Designing a minibinder against a Sedimentibacter carboxypeptidase-like regulatory domain

The target is a carboxypeptidase-like regulatory domain-containing protein from Sedimentibacter.

Target sequence, possibly a single domain of the protein: MYNWNFPYLKYNYVNTCNALPETDSIIQPGFLDVIVFNEHMVPMENAVVTILILDRFTGEAPIQFGLTDAEGKSPHFSVPTTYVISNLTGQNINFTTYNVRVEYVGYYSAQTNNVRFYPGITTILTYPMNPIPIKIPGVNLEQIVNLPKPKFD

Starting minibinder: MFYYRIYLRKDGDGDDDLYTYIIEYYKEDDGEEELLASYEGVIKLSDSQIEALKKLAEANPRRTLVLLN

A model of the two together, with the target as the first chain:
């Protein structure tokens, strides 16, 4: 049973603080740098990098974005990460997952799912982008990489 | 169908290229839109970066860019 992953559990935790807590969560920033280059290893300026949260009720919602500079580097993103301590499993969960998407007109969208972000740690993602040779209506224009989904609980 | 809108409003009268953004994430079914999430922040965007966002929104039916002034 985890107590700090839901808003209403914050209130319940205050009421039960004399019991041994099953979980506790702390919000601290994690960081992301993105590097984008084309099929010729040339940096891509003005590629759009979007950070998305995966929520079971709302789906995949964008929370931040930024664009790459002339060296193909994104701004230094800061995202909230949650540190969770579970007394039931003995596991400490010190990362939060986000999806990262990179888009540039004329190229397949590149997306990495379940990227782990740790408090105080800069994650670096590199995206070689692939151009779309011919625009075909109705064809999926995304290239998705699914990282292993973390186990919680 | 899921899509999102990005609203941008330039902050202040200065030359610092700062914008307030609001990202709204929607579900659309049978002409009804349901707002699922909204996030806001501040970003520095040059004119060329604004143009890149416009071009991406024109090419991607699931992205909408709204410039506020």
């Amino acid at each position: 049973m985890y107590n700090w992953n839901f808003p209403y559990l914050k209130y319940n935790y205050v009421n039960t603080c004399n019991a041994l807590p099953e979980t506790d969560s702390i919000i601290q920033p994690g960081f992301l740098d993105v590097i984008v280059f084309n099929e010729h290893m040339v940096p891509m300026e003005n590629a759009v990098v979007t950070i998305l949260i995966l929520d079971r009720f709302t789906g995949e919602a964008p929370i931040q974005f930024g664009l790459t500079d002339a060296e193909g580097k994104s701004p230094h993103f800061s995202v909230p990460t949650t540190y969770v301590i579970s007394n039931l499993t003995g596991q400490n969960i010190n990362f939060t997952t986000y999806n990262v998407r990179v888009e540039y007109v004329g190229y397949y969208s590149a997306q990495t799912n379940n990227v782990r972000f740790y408090p105080g740690i800069t994650t670096i993602l590199t995206y070689p982008m692939n151009p779309i040779p011919i625009k075909i209506p109705g064809v999926n224009l995304e290239q998705i990489v699914n990282l292993p989904k973390p186990k919680f609980d | 169908m899921f899509y999102y809108r990005i609203y941008l409003r330039k902050d202040g009268d200065g030359d610092d290229d700062l914008y307030t953004y609001i990202i709204e994430y929607y579900k659309e079914d049978d002409g009804e839109e349901e707002l699922l999430a909204s996030y806001e922040g501040v970003i520095k965007l040059s004119d060329s970066q604004i143009e890149a966002l416009k071009k991406l929104a024109e090419a991607n039916p699931r992205r909408t860019l709204v410039l506020l002034n």

All structures and all changes in binding described here are computed, not measured.

Trial 1 makes the substitutions Y21I+L56V in the starting binder, which is the first reference. Y21, on the binder's second strand, rests on target F65, while L56, on its helix, lies against target V48, E103 and V105. Predicted binding is far weaker, and no reliable bound arrangement emerges. Both new side chains are smaller and branch close to the backbone, so they may fail to fill the same space, though their effects cannot be separated.

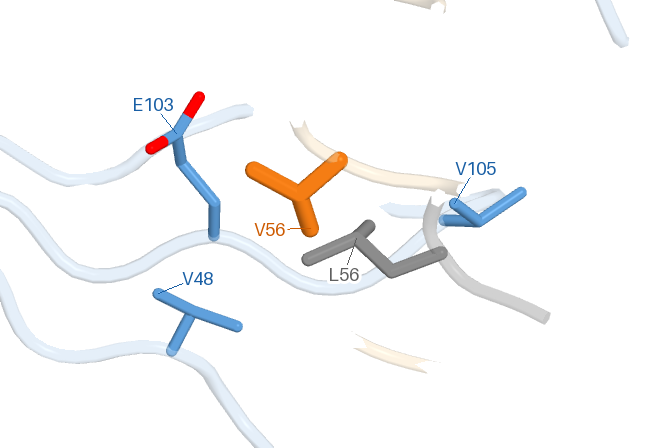
L56V is shown with the old side chain in gray, the new one in orange, and target V48, E103 and V105 in blue. Dashes in these pictures mark polar contacts in a single prediction; the text follows the consensus of the predictions, so the two can differ.

Trial 2 tests Y21W+Y25I+Q49R. Y21 touches target F65, and Q49, on the helix, touches target L67. Y25, on the second strand, covers target E60, A61 and P62 and hydrogen-bonds to the E60 backbone. The variant underperforms by a wide margin in silico. Its position on the target is uncertain. The larger tryptophan or arginine could crowd the interface, but no single substitution can be blamed.

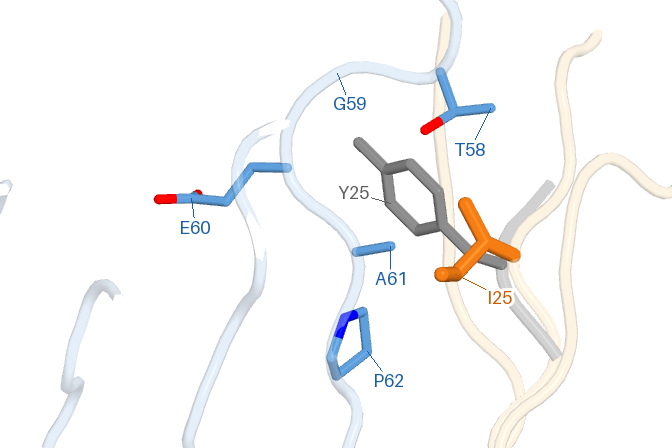
Y25I appears beside target T58 through P62, with the variant laid onto the reference pose.

Trial 3 makes L53M at a helix position that contacts target V48, F65 and L67. This design is predicted to bind worse. Methionine keeps target F65 and L67 but loses V48. Elsewhere, binder F2 gains contacts while I23, A59 and N60 lose some. Leucine's branched tip probably fits this nonpolar patch better than a flexible, unbranched chain.

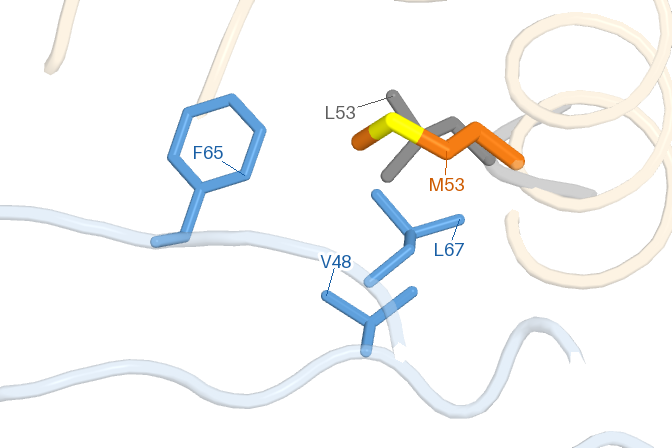
L53M is shown with target V48, F65 and L67.

Trial 4 introduces S38T on the third strand, where the serine has no lasting contact with the target. Predicted binding is weaker. Threonine makes none either, although binder I23 leaves target F65, and binder F2 and Y25 gain contacts with target T58. These changes do not clearly explain the result.

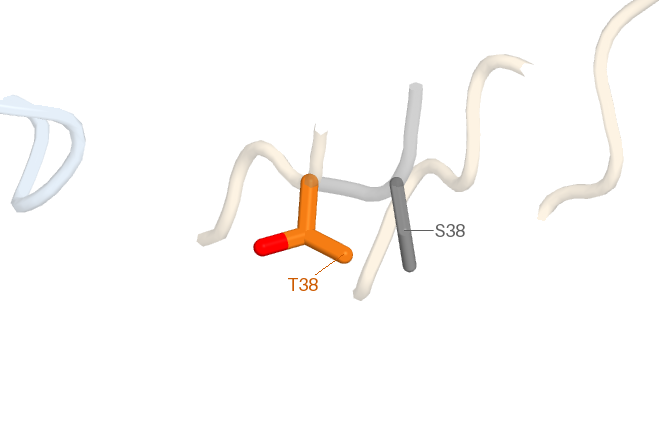
S38T is shown with no target residue close enough to draw.

Trial 5 pairs L36N+Q49F. L36, on the third strand, leans on target T58, and Q49 on target L67. The pair is predicted to bind far worse. With no dependable model of the complex, the cause is open: asparagine may give up useful nonpolar contact, or a rigid ring may fit poorly where glutamine can bend.

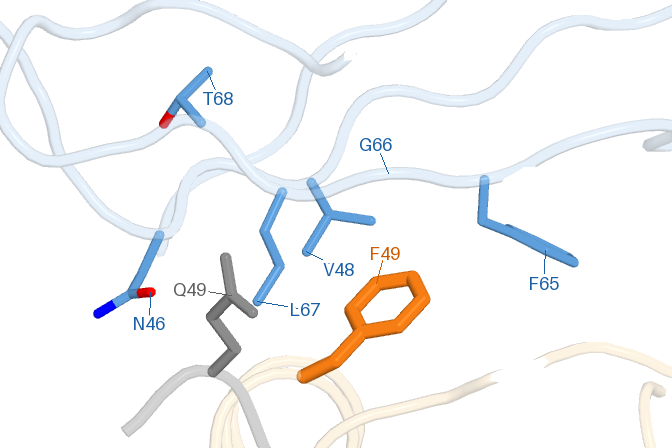
Q49F is shown with target N46, V48 and F65 through T68.

Trial 6 alters the helix with A52F+L56R. A52 sits against target N46, and L56 against target V48, E103 and V105. In silico, the design greatly underperforms the reference. It has no well-defined placement. Arginine could in principle pair with target E103, but the added bulk of both residues plausibly keeps the helix from settling onto the surface.

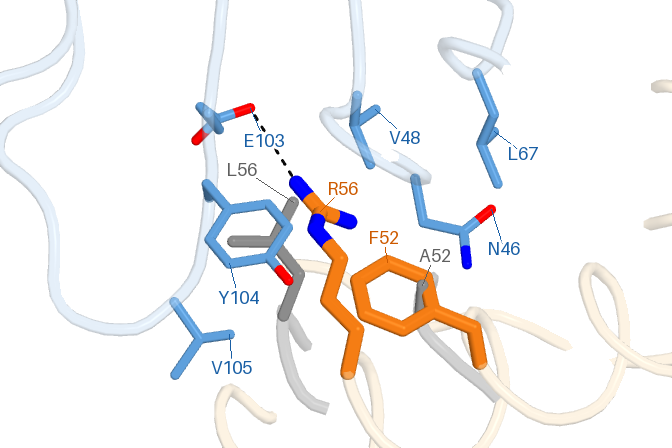
A52F+L56R is shown with target N46, V48, L67 and E103 through V105.

Trial 7 places K27L on the second strand, replacing a lysine with no consistent target partner. The variant is predicted to bind worse. Leucine finds no partner either, yet the binder shifts: F2 reaches target F57 and T58, while I23 and L36 lose contacts and Y25 loses its hydrogen bond to target E60. The effect appears to be indirect.

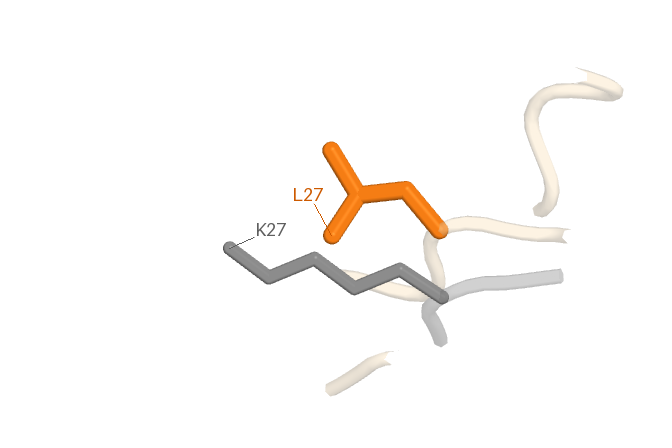
K27L is shown with the old binder laid onto the new pose and no target residue within drawing range.

Trial 8 makes R63M on the fourth strand. The arginine hydrogen-bonds to target T50 and forms a salt bridge with target E103. Predicted binding is stronger, and this design becomes the reference. Methionine has no persistent target contact, so no new interaction accounts for the gain. One possibility is that the arginine's bonds do not repay the cost of immobilizing a long, charged side chain and stripping away its water.

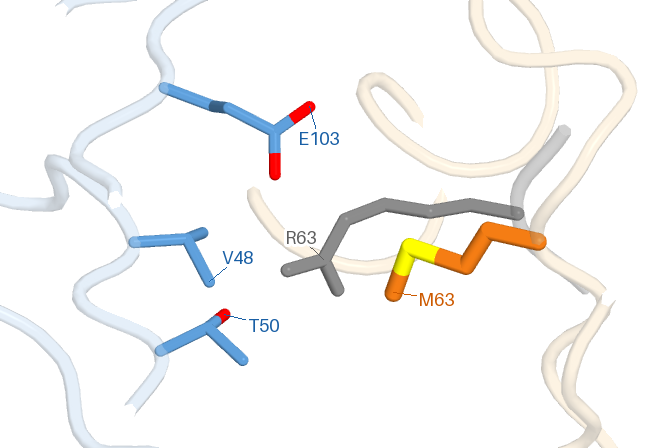
R63M is shown with target V48, T50 and E103.

Trial 9 adds F2R+Y25I+K55A. In the reference, F2 on the first strand touches target T58. Y25 lies across target T58, E60, A61 and P62, bonding to the T58 and E60 backbones, and K55 on the helix grazes target V105. The combination outperforms the reference in silico, and all three substitutions are carried forward.

In a shifted pose, R2 keeps the contact with target T58 and hydrogen-bonds to the backbone of target F57 and T58. I25 retains target A61 and P62, and A55 stays marginal. Binder Y39 gains target I53, while binder I23 loses target Q64. Arginine may take over the polar role at this target loop, leaving isoleucine the nonpolar one, but the credit belongs to the set. Since Y25I is tolerated here, suspicion in trial 2 falls more on its companions.

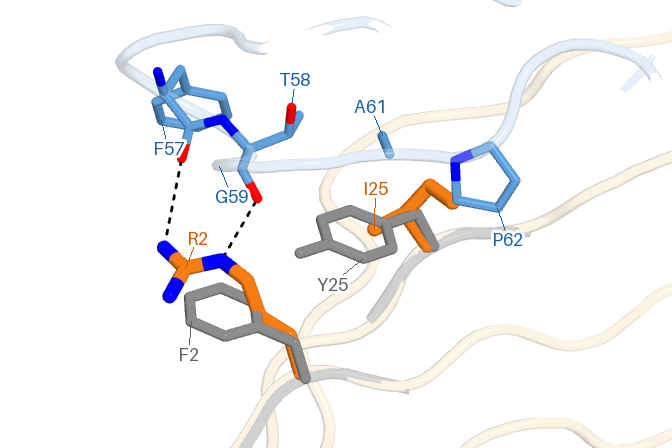
F2R+Y25I appears with target F57, T58, G59, A61 and P62, with the old binder laid onto the new pose.

Trial 10 changes neighbors on the third strand with V42E+I43V. V42 makes no regular target contact, whereas I43 touches target F65. This design is predicted to bind better and replaces the reference. V43 still meets target F65, and E42 remains unengaged. The binder moves so that Q49 hydrogen-bonds to the backbone of target L67 and T68, while binder L53 loses target L67 and binder N60 loses its bond to target E103. The new backbone bonds may explain the gain, though either substitution could cause the movement.

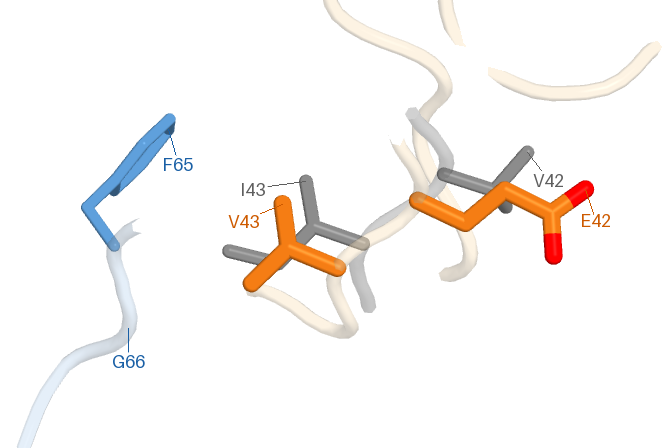
V42E+I43V is shown with target F65 and G66.

Trial 11 tests I25L+Y39R+L45F. I25 contacts target A61 and P62, Y39 on the third strand covers target I53 and I63, and L45, in a loop, only brushes target F65 and L67. Predicted binding is much weaker. The complex is too uncertain to inspect, but trading an aromatic ring for a charge beside two isoleucines is a plausible cause. The other substitutions may contribute too.

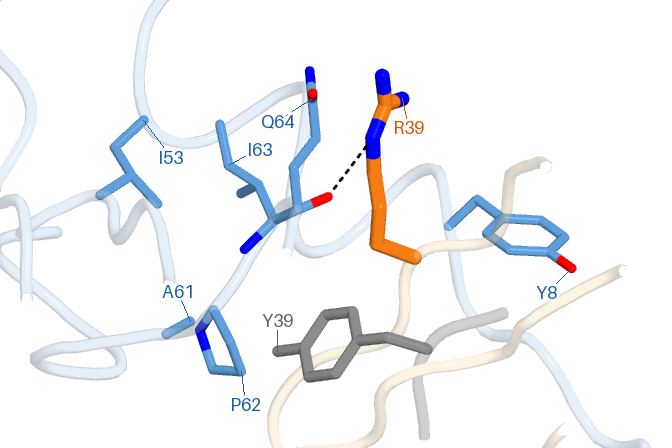
Y39R is shown with target Y8, I53 and A61 through Q64.

Trial 12 makes L56E alone, replacing the leucine that meets target V48, E103 and V105. The variant underperforms heavily in silico. Glutamate still touches target V48 and E103 and even hydrogen-bonds to the V105 backbone, but it brings its negative charge close to that of E103. Binder R62 also ends up near the similarly positive target R101. Repulsion and the loss of a nonpolar side chain probably outweigh the added bond.

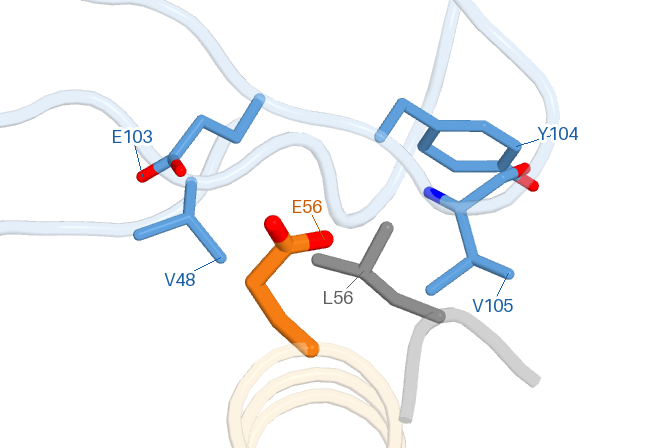
L56E is shown with target V48, E103, Y104 and V105.

Trial 13 combines Y3F+R62D, on the first strand and in a loop, respectively. Neither original residue holds a contact with the target. Predicted binding is essentially unchanged, so the reference stays. The replacements make no stable contacts either, which may be why even a charge reversal matters little.

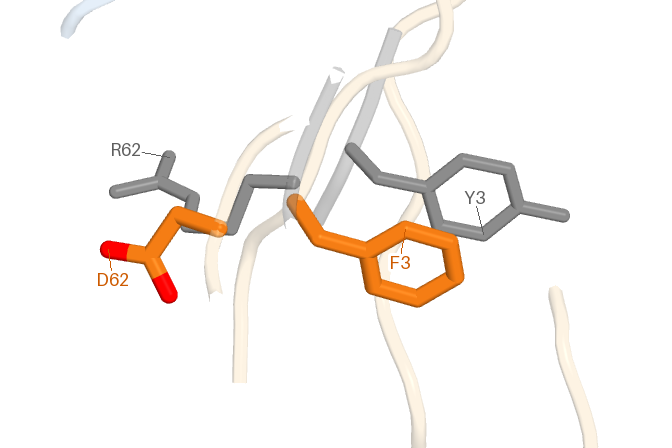
Y3F+R62D is shown with no target residue near enough to include.

Trial 14 tries N60R+R62D. The loop residue N60 only skims target E103, and R62 has no regular partner. The design performs on a par with the reference in silico and is not kept. The binder shifts, and R60 forms a salt bridge with target E103 while also approaching target R101. Attraction and repulsion may cancel. As in trial 8, a salt bridge to this glutamate brings no evident advantage.

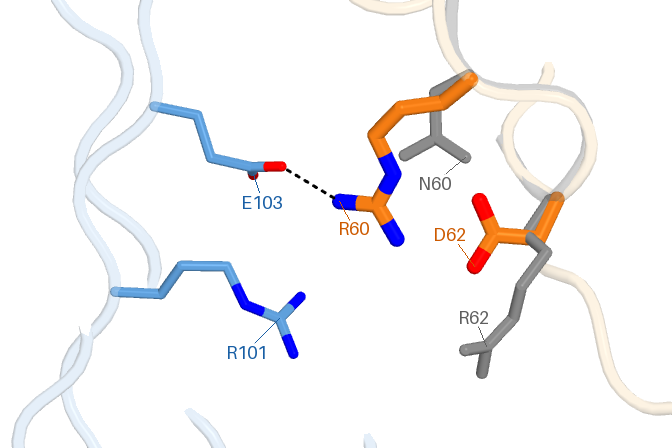
N60R+R62D appears with target R101 and E103, with the old binder laid onto the new pose.

Trial 15 introduces I6Y+Y39M+Q49Y. I6, on the first strand, touches target F65, and Y39 touches target I53 and I63. Q49 rests on target L67 and bonds to the L67 and T68 backbone. The variant is predicted to bind far worse, and no credible complex results. The new tyrosines may be too bulky, and the glutamine's hydrogen bonds are probably lost. Arginine, phenylalanine and tyrosine at position 49 have each accompanied a large setback, though never as the sole substitution.

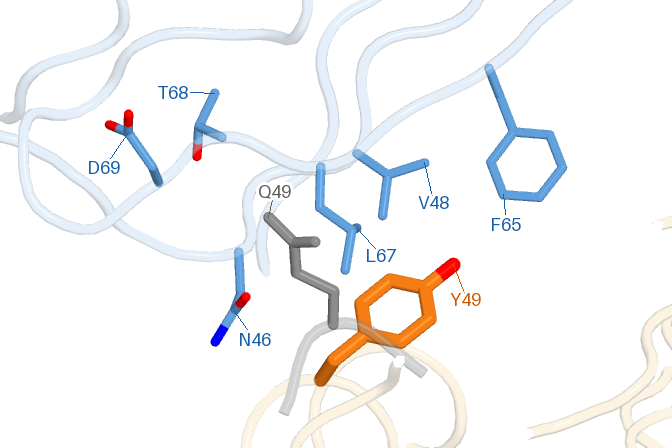
Q49Y is shown with target N46, V48, F65 and L67 through D69.

Trial 16 makes I25Y+L53D+L56N. I25 lies on target A61 and P62, L53 on target V48 and F65, and L56 on target V48, E103 and V105. Predicted binding is far weaker, leaving the new contacts unresolved. Tyrosine is accommodated at position 25 in earlier references, so the likelier problem is turning both helix leucines polar where they cover nonpolar target residues.

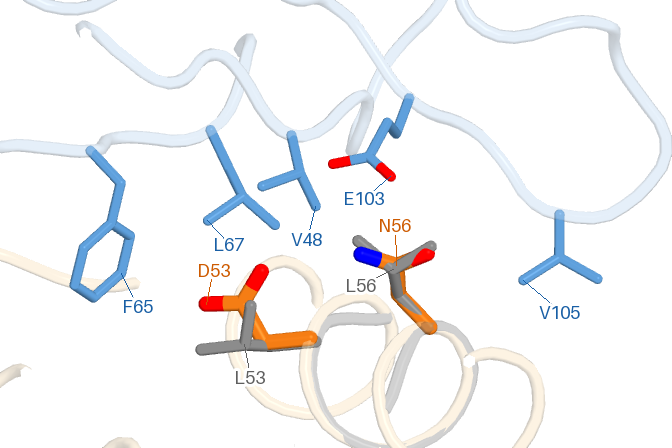
L53D+L56N appears with target V48, F65, L67, E103 and V105, with the variant laid onto the reference pose.

Trial 17 tests D13E in a binder loop, at a residue without sustained target contact. The design is predicted to bind about as well as the reference, which is retained. Glutamate preserves the charge and likewise stays off the target, consistent with a neutral result.

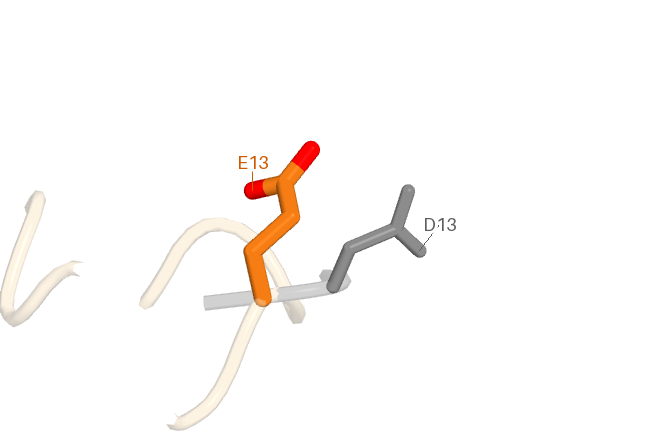
D13E is shown with no target residue close enough to appear.

Trial 18 applies Y4H+A52D+A55N. Y4, on the first strand, lies against target P62, A52 meets target N46, and A55 just reaches target V105. The variant strongly underperforms in silico and cannot be placed with confidence. Histidine may cover the proline less well, or aspartate may force a charge into a space suited to alanine, but the trial cannot distinguish these explanations.

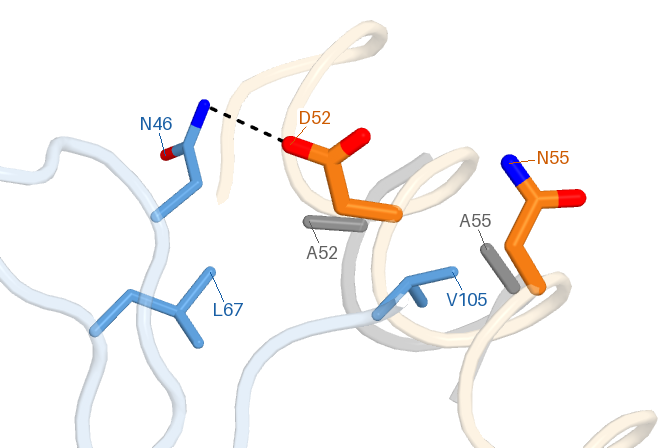
A52D+A55N is shown with target N46, L67 and V105.

Trial 19 combines D13E+D16E+I22T. The aspartates are loop residues, I22 is on the second strand, and none steadily engages the target. Predicted binding is about the same, and the substitutions are not adopted. The new residues also lack target contacts. Because side chains alternate sides along a strand, position 22 probably points away from the face that binder Y21 and I23 present to the target.

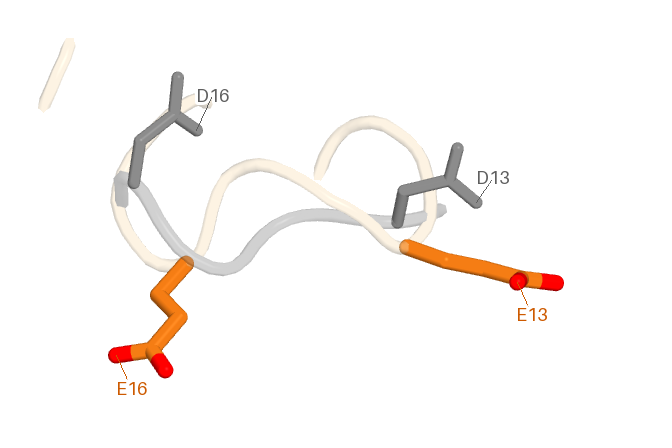
D13E+D16E is shown with no target residue in drawing range.

The best design overall is the reference from trial 10, which carries F2R+Y25I+V42E+I43V+K55A+R63M. It is predicted to bind far better than the starting binder, and its interface is modelled with confidence.

Final sequence: MRYYRIYLRKDGDGDDDLYTYIIEIYKEDDGEEELLASYEGEVKLSDSQIEALKALAEANPRMTLVLLN

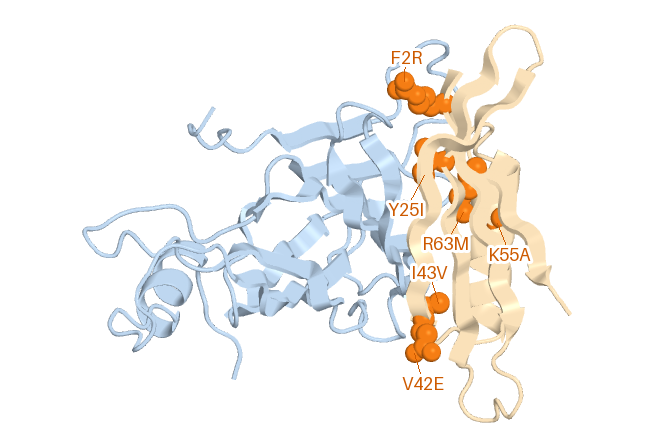
The whole final complex is shown with the target in pale blue, the binder in pale orange, and side chains that differ from the start as orange spheres.

For this target, the predictions favor a largely nonpolar interface with hydrogen bonds to exposed backbone. On the binder's strands, I6, Y21 and V43 gather on target F65, while Y4, I23, I25 and Y39 between them cover target I53 and A61 through I63. Aromatic and branched nonpolar side chains suit these positions. On the helix, the predictions favor leucines at 53 and 56 over target V48 and its neighbors, both supported by single substitutions. A small residue at 52, facing target N46, also appears preferable, although that evidence comes from combinations.

The favored polar contacts run from binder R2 to the backbone of target T58, a residue that binder L36 also touches, from Y21 to the backbone of target I63, and from Q49 to the backbone of target L67 and T68. Salt bridges to target E103 offer no predicted benefit, and methionine is preferred to arginine at binder position 63. The clearest thing to avoid is a negative charge at binder position 56. With less certainty about each substitution, the predictions also discourage bulky replacements at 49 and 52 and charged ones at 39, 52 and 53.